# Designing a minibinder for a glutaredoxin-like protein

The target is a glutaredoxin-like protein from Methanocella.

Target sequence: MPDVKIYTQPSCGYCNQLKEYLQKHNISFEDKDITKDRTAMDELIHKYKVRATPLLVYGDKTIVGFNPDEINKVLGSEAGQQAEAGAK

Starting binder: DNEDEYYYIMQNGNLWEGLKQIKKNSKSKELRKLAKEVLELLREVKRPSRFARRIEKALREYKKGDYKKAARRLKRIIRKLKRIIKRERNQ

A model of the two together, with the target as the first chain:
Amino acid sequence: MPDVKIYTQPSCGYCNQLKEYLQKHNISFEDKDITKDRTAMDELIHKYKVRATPLLVYGDKTIVGFNPDEINKVLGSEAGQQAEAGAK
Amino acid sequence: DNEDEYYYIMQNGNLWEGLKQIKKNSKSKELRKLAKEVLELLREVKRPSRFARRIEKALREYKKGDYKKAARRLKRIIRKLKRIIKRERNQ
Repeated sequence: MPDVKIYTQPSCGYCNQLKEYLQKHNISFEDKDITKDRTAMDELIHKYKVRATPLLVYGDKTIVGFNPDEINKVLGSEAGQQAEAGAK
Repeated sequence: DNEDEYYYIMQNGNLWEGLKQIKKNSKSKELRKLAKEVLELLREVKRPSRFARRIEKALREYKKGDYKKAARRLKRIIRKLKRIIKRERNQ
């Protein structure tokens, strides 16, 4: 079960860039498509209080939009740990 | 009552993030307050995506250092948001 969750839309360009970035760096993630998953839409709006995609959630931390520098800061040691575990 | 009520979600989260960065990092107290207020109102309005182009223009003005223009645009966005939200509450 991945610790990284992302909230996305199919036609969202930055959502696609975020997915590509996470895949390239071997970061496992759960992709919640807000156009198909009503619960994901409600979480975005009411739990996280964000009316924009993409949203990345890692524990109590959130990143709105596609921001590699912030992703690296939030996931730094975890991204390294995931990559080393996958290599084993 | 019915599922015709649609919540639009901005497809460009970097606009949302740009407002957050102004709120957090701008040296202008006025700009920080304006960006905070835009974000609060965007959470309340039914169709925040309707404001994406206006927000993008304000962010471009801010990036260029045109802080007076950015502030004026954010103020106009706030006025429009408040008017629409008031109308939505009365309808």

All structures and binding outcomes here are computational predictions, and none has been measured.

## 1. N12H

In the starting design, our first parent, binder loop residue N12 rests against target Y14. What does N12H do?

Computed binding drops sharply, and the parent stays. The variant cannot be placed reliably on the target; perhaps a rigid imidazole ring fits poorly beside Y14.

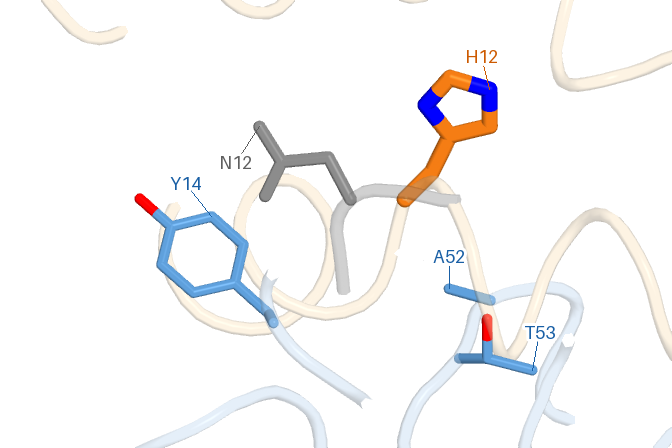
N12H laid onto the parent's pose, with the old side chain gray, the new one orange, and target Y14, A52 and T53 blue. The close-ups each come from a single predicted structure, whose polar contacts are dashed; a bond that most other predictions lack is treated as absent in the text.

## 2. I9Y

Binder loop residue I9 nestles among target I34, M41, L44, I45, R51 and A52. How does I9Y fare?

It is expected to be a much weaker binder and is dropped. No dependable pose emerges. This largely hydrophobic pocket probably suits isoleucine better than a long, hydroxyl-tipped aromatic side chain.

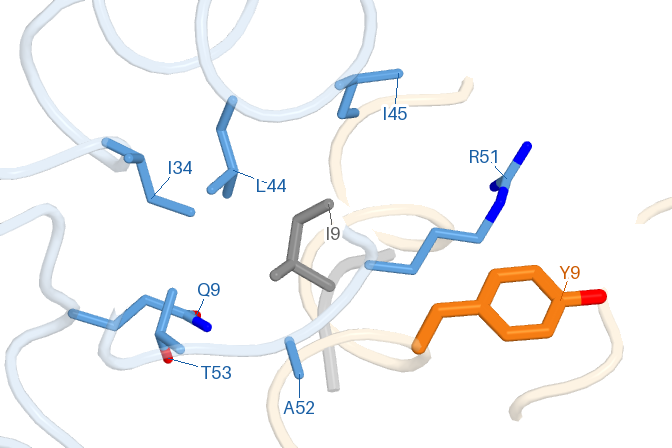
I9Y with target I34, L44, I45 and R51.

## 3. K46D

Binder loop residue K46 hydrogen-bonds to target R51 through its backbone. What follows from K46D?

Computed binding goes down, so lysine stays. The new pose is uncertain. Although an acid might seem a natural partner for arginine, the original bond uses the main chain, whose shape aspartate may disturb.

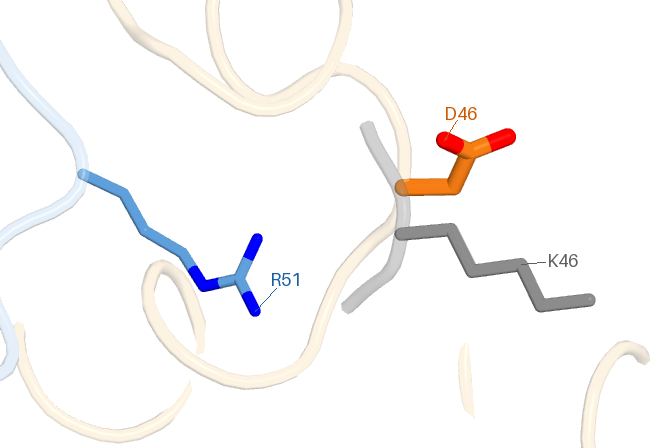
K46D beside target R51.

## 4. I9N and M10F

Binder I9 fills the hydrophobic pocket, while M10 touches target A52 and pairs its backbone with those of target R51 and T53. What if I9N and M10F come together?

Predicted binding falls steeply, and neither change is kept. The variant has no trustworthy placement. Burying a polar asparagine is a plausible cause, though this pair cannot separate the two effects.

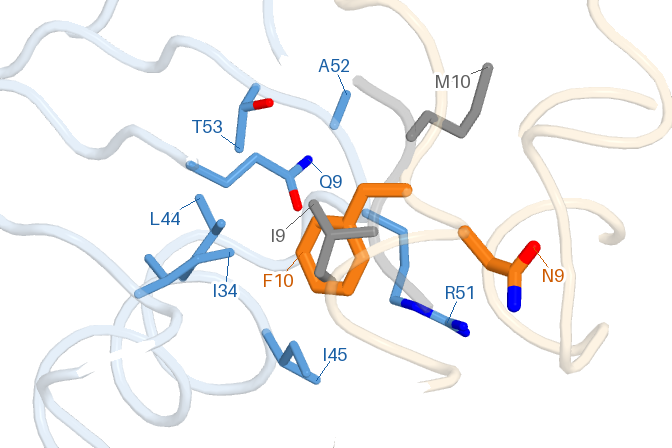
I9N and M10F with target I34, L44, R51, A52 and T53.

## 5. M10F

What does M10F do alone, at the binder position that contacts target R51, A52 and T53?

Computed binding is essentially unchanged, and the parent stays. Phenylalanine preserves those contacts, while binder Q11 now reaches target Q9 and binder E17 meets target V64. Position 10 seems to work mainly through its backbone, which points to I9N as the previous variant's problem.

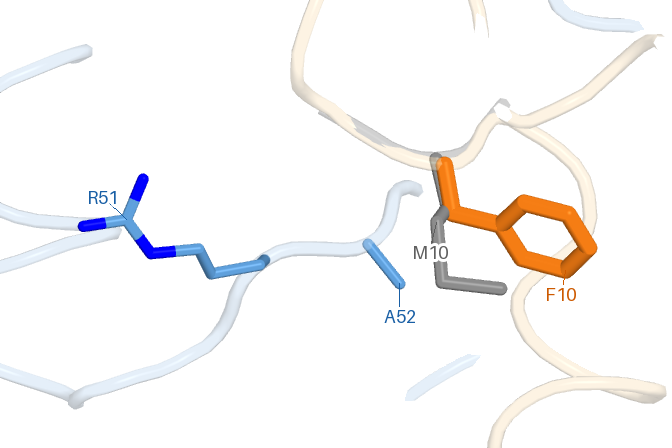
M10F near target R51 and A52.

## 6. I9E

The target pocket around binder I9 includes R51 alongside its hydrophobic residues. How does I9E compare with the parent?

The variant is expected to be a weaker binder and is set aside. Its contacts cannot be assigned reliably. Stripping water from a carboxylate likely costs more than any attraction to R51 repays.

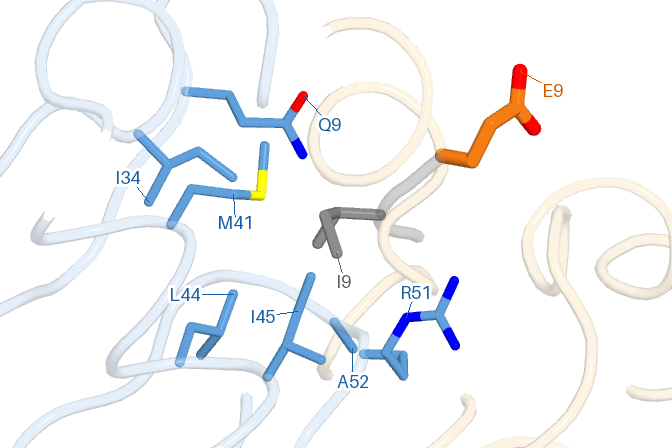
I9E laid onto the parent's pose, among target I34, M41, L44, I45 and R51.

## 7. K20Q and K46S

Binder K20, in the first helix, grazes target V64, and the backbone of binder K46 bonds to target R51. What comes of K20Q with K46S?

Predicted binding holds about level, and the parent is retained. Neither new residue makes a lasting target contact, and binder W16 loses touch with R51. Neither lysine appears essential in this parent.

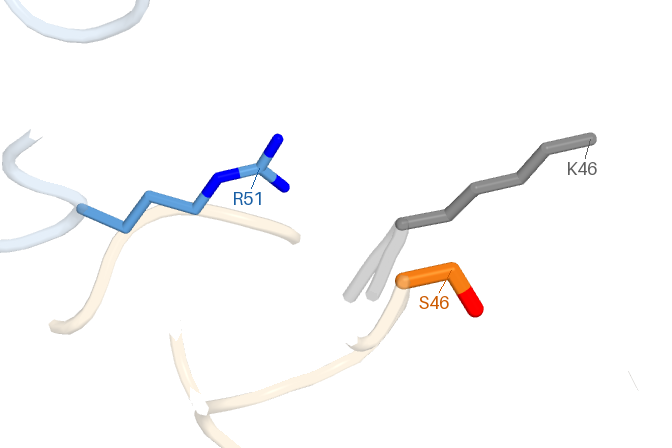
K46S beside target R51.

## 8. R43L

Binder R43, in the second helix, lies against target K49 and hydrogen-bonds to its backbone, while its own backbone bonds to target R51. What does R43L do?

Computed binding goes up, and this variant becomes the parent. Leucine gives up the bond to K49 but keeps the one to R51 and nestles against target K49, V50 and R51. Binder Q11 and E17 also gain contacts with target Q9 and V64, respectively. Broader nonpolar packing probably helps, as may removing a positive charge near two basic target residues.

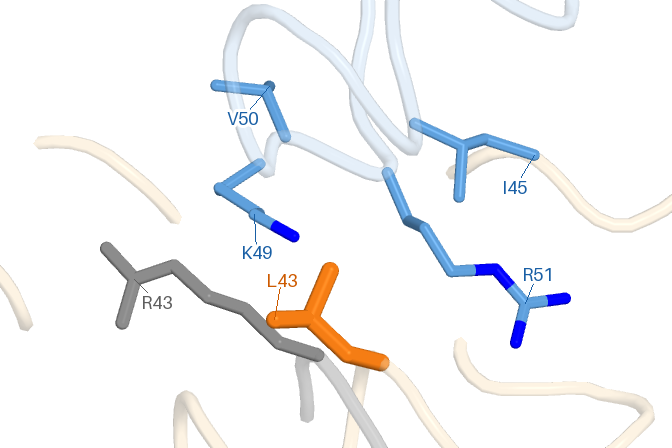
R43L with target I45, K49, V50 and R51.

## 9. E3P and Q21R

Neither binder E3, in the opening loop, nor Q21, in the first helix, contacts the target consistently. What is the effect of E3P with Q21R?

The variant is expected to be a stronger binder, and both changes carry forward. P3 makes no regular contact, and R21 only brushes target N67. The contacts do not explain the gain, and neither change can be credited alone.

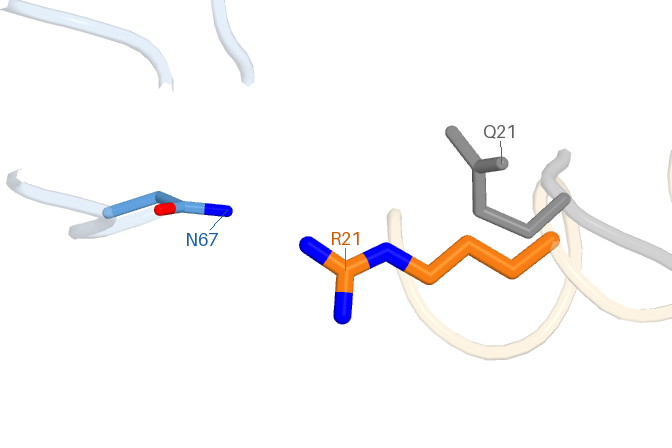
Q21R near target N67.

## 10. E17G

Binder E17, in the first helix, leans on target V64. Where does E17G take binding?

Computed binding rises greatly, making this the new parent. Glycine hardly reaches V64, but binder K20 gains a hydrogen bond to target T62, while binder Q11 loses contact with target C12. Removing a charged side chain beside a hydrophobic valine may let the helix settle better, outweighing glycine's usual cost to helix stability.

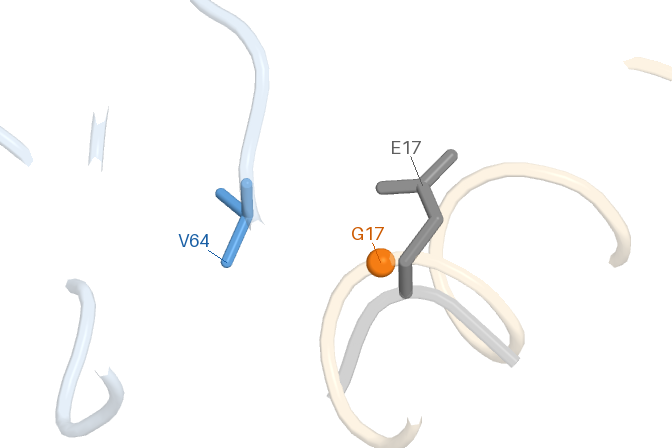
E17G beside target V64.

## 11. I9Y

In the current parent, binder I9 still touches target I34, M41, L44, I45, R51 and A52. How does I9Y fare in this setting?

Predicted binding again falls a long way, and isoleucine stays. This time tyrosine is modelled in the pocket, but it misses A52, and the bond from binder K20 to target T62 disappears. The larger ring probably pushes the binder out of its best alignment.

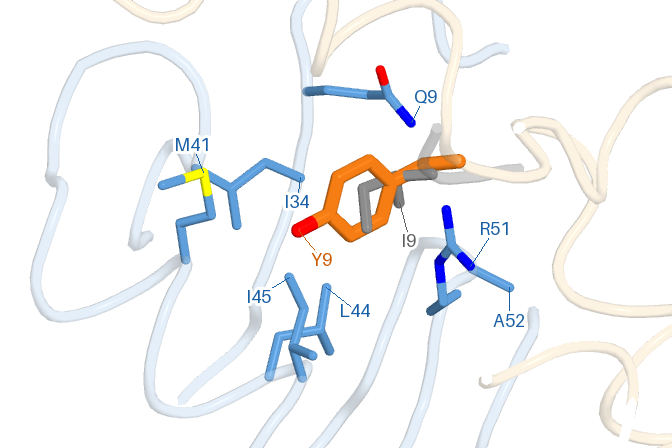
I9Y among target I34, M41, L44, I45, R51 and A52.

## 12. I9V and P48A

Binder I9 occupies the pocket, and P48, in the third helix, rests against target R51. What happens when I9V and P48A shrink both?

A much weaker binder is expected, so both changes are dropped. Valine gains a backbone bond to target Q9 but no longer reaches target I45; alanine still touches R51. Binder Q11 regains target C12, while binder K20 and L43 lose their bond to T62 and packing against R51, respectively. An underfilled pocket or a looser turn without proline could be responsible.

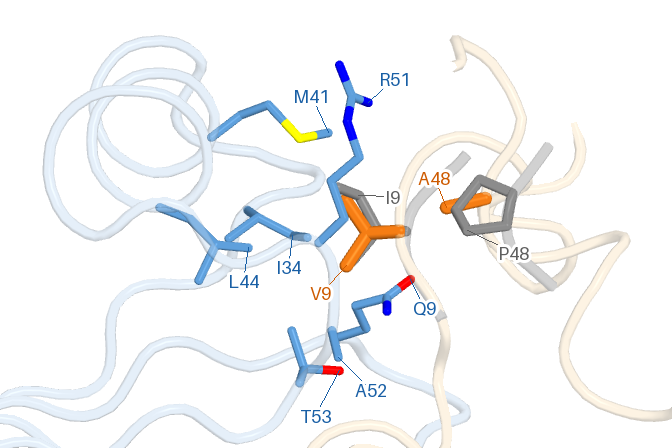
I9V and P48A with target Q9, I34, M41, L44 and R51.

## 13. G13E

Binder G13, at the start of the first helix, shares a backbone-to-backbone hydrogen bond with target T53. What does G13E bring?

Computed binding goes far down, and glycine is retained. No reliable pose is found. The main chains likely approach too closely here to leave room for glutamate.

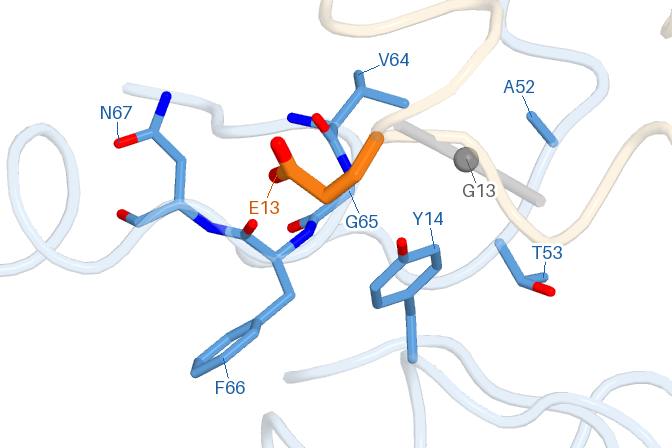
G13E laid onto the parent's pose, near target Y14, T53, V64 and F66.

## 14. I9V and L43K

Binder I9 sits in the pocket, while L43 lies along target K49, V50 and R51. How do I9V and L43K perform together?

The variant is expected to bind much more weakly and is discarded. Valine again misses target I45. Lysine keeps the backbone bond to R51 but rests against K49 alone. Binder E5 gains a salt bridge with target R38, and binder Y6 meets target T35. Lost packing and a restored positive charge probably outweigh these additions, though neither change is isolated.

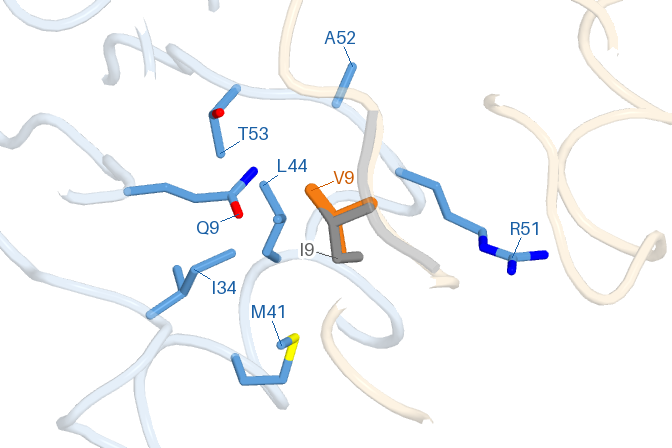
I9V among target I34, M41, L44, R51 and A52.

## 15. W16I

Binder W16, in the first helix, spans target V50, R51, A52 and V64. What results from W16I?

Computed binding declines, so tryptophan stays. Isoleucine reaches only A52 and V64, and binder K20 loses its bond to target T62. This surface seems to need the breadth of the indole ring as well as its hydrophobicity.

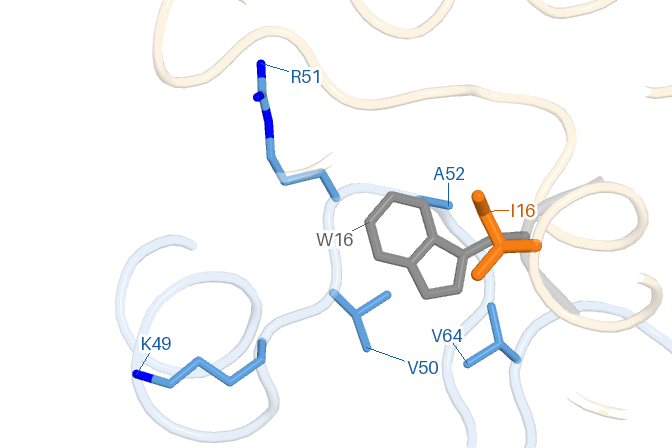
W16I with target V50, R51, A52 and V64.

## 16. L42E

Binder L42, in the second helix, hydrogen-bonds to target R51 through its backbone. What does L42E do?

Predicted binding is far weaker, and the change is rejected. Glutamate only skims R51, which also loses its bond to binder K46 and its contact with binder P48. The leucine side chain may support the fold that arranges these residues around R51.

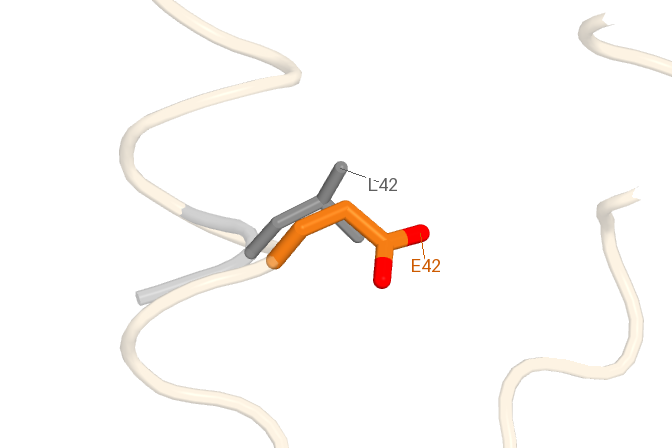
The L42E change in the binder, with no target residue near enough to be shown.

## 17. Q11Y

Binder loop residue Q11 touches target Q9. How does Q11Y compare?

There is no clear shift in computed binding, and the parent stays. Tyrosine contacts target Q9, S11 and C12, but covering more of this loop apparently brings little net benefit.

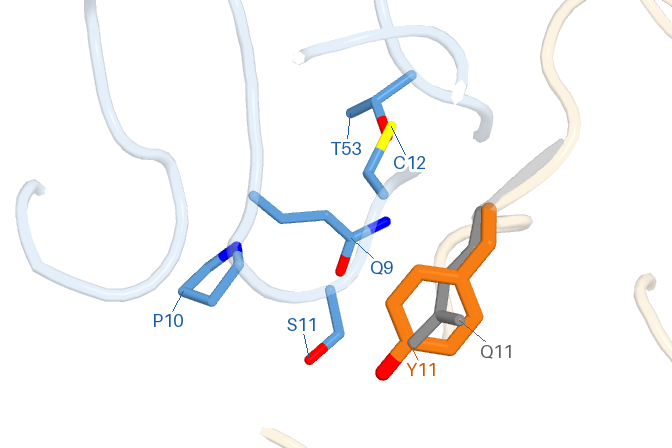
Q11Y alongside target Q9, S11 and C12.

## 18. P48K

The ring of binder P48 lies against target R51. What follows from P48K?

Computed binding goes down heavily, so proline is kept. Lysine finds no stable target contact, binder Y8 and K46 lose their backbone bonds to R51, and binder I9 parts from target L44. Charge repulsion and lost rigidity may both disrupt the site around R51.

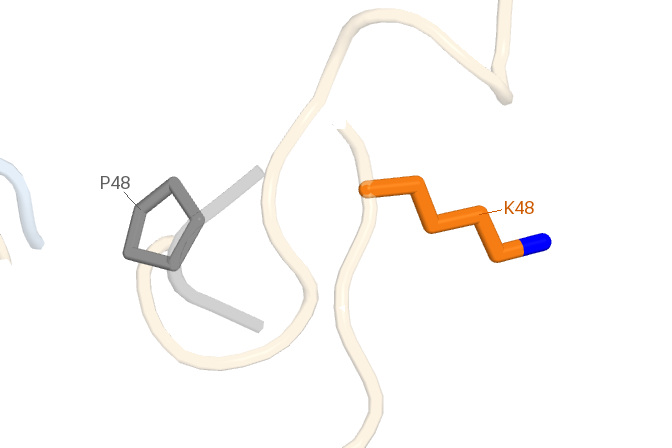
P48K with the parent laid onto the variant's pose and no target residue near enough to be shown.

## 19. Q11L

With binder Q11 still resting against target Q9, what does Q11L do?

The variant is expected to be a weaker binder and is not kept. Leucine's backbone bonds to that of target R51, and binder Y8 loses its own bond to R51. Binder M10 moves against target I34, M41 and L44, while binder I9 loses I34 and M41. The loop appears to slip into a less favorable register, partly displacing isoleucine from the pocket.

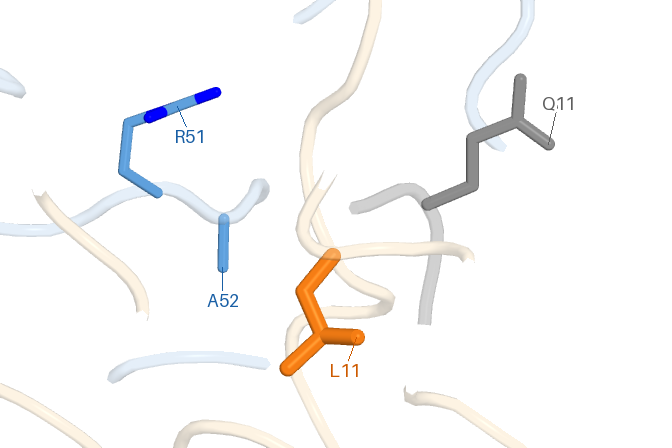
Q11L near target R51 and A52, with the parent laid onto the variant's pose.

## What this target wants from a binder

The best design carries E3P, E17G, Q21R and R43L, and is expected to be a much stronger binder than the start.

Final binder: DNPDEYYYIMQNGNLWGGLKRIKKNSKSKELRKLAKEVLELLLEVKRPSRFARRIEKALREYKKGDYKKAARRLKRIIRKLKRIIKRERNQ

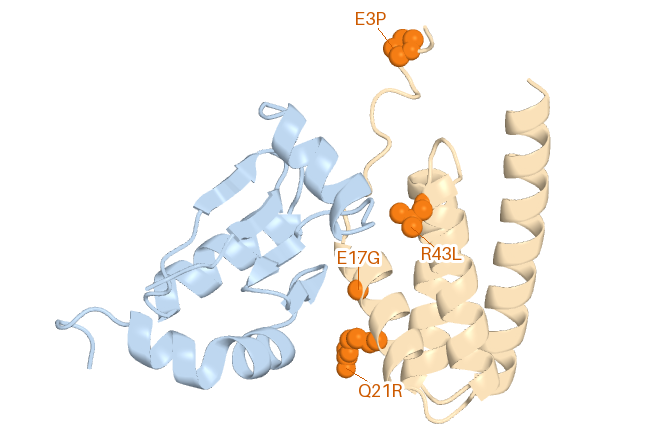
The whole final complex, with the target pale blue, the binder pale orange and side chains that differ from the start as orange spheres.

The predictions favor isoleucine at binder position 9, filling the pocket lined by target I34, M41, L44 and I45. Tyrosine and glutamate do poorly there, as do the paired variants containing asparagine or valine. Binder M10 and G13 bond to the target's backbone: position 10 accepts phenylalanine, while 13 appears to need glycine's small size. Position 11 tolerates tyrosine better than leucine. Binder N12 and N14 meet target Y14, with asparagine preferred over histidine at 12.

Near target V64, the models favor a broad tryptophan at binder position 16 and glycine over glutamate at 17, with binder K20 reaching target T62. Binder P3 and R21 are favored as a pair, for unclear reasons.

Target R51 is held by backbone bonds from binder Y8, M10, L42, L43, V45 and K46. Around it, the predictions favor leucines at binder positions 42 and 43 and proline at 48. They argue against positive side chains at 43 or 48, and against acidic ones at 42 or 46.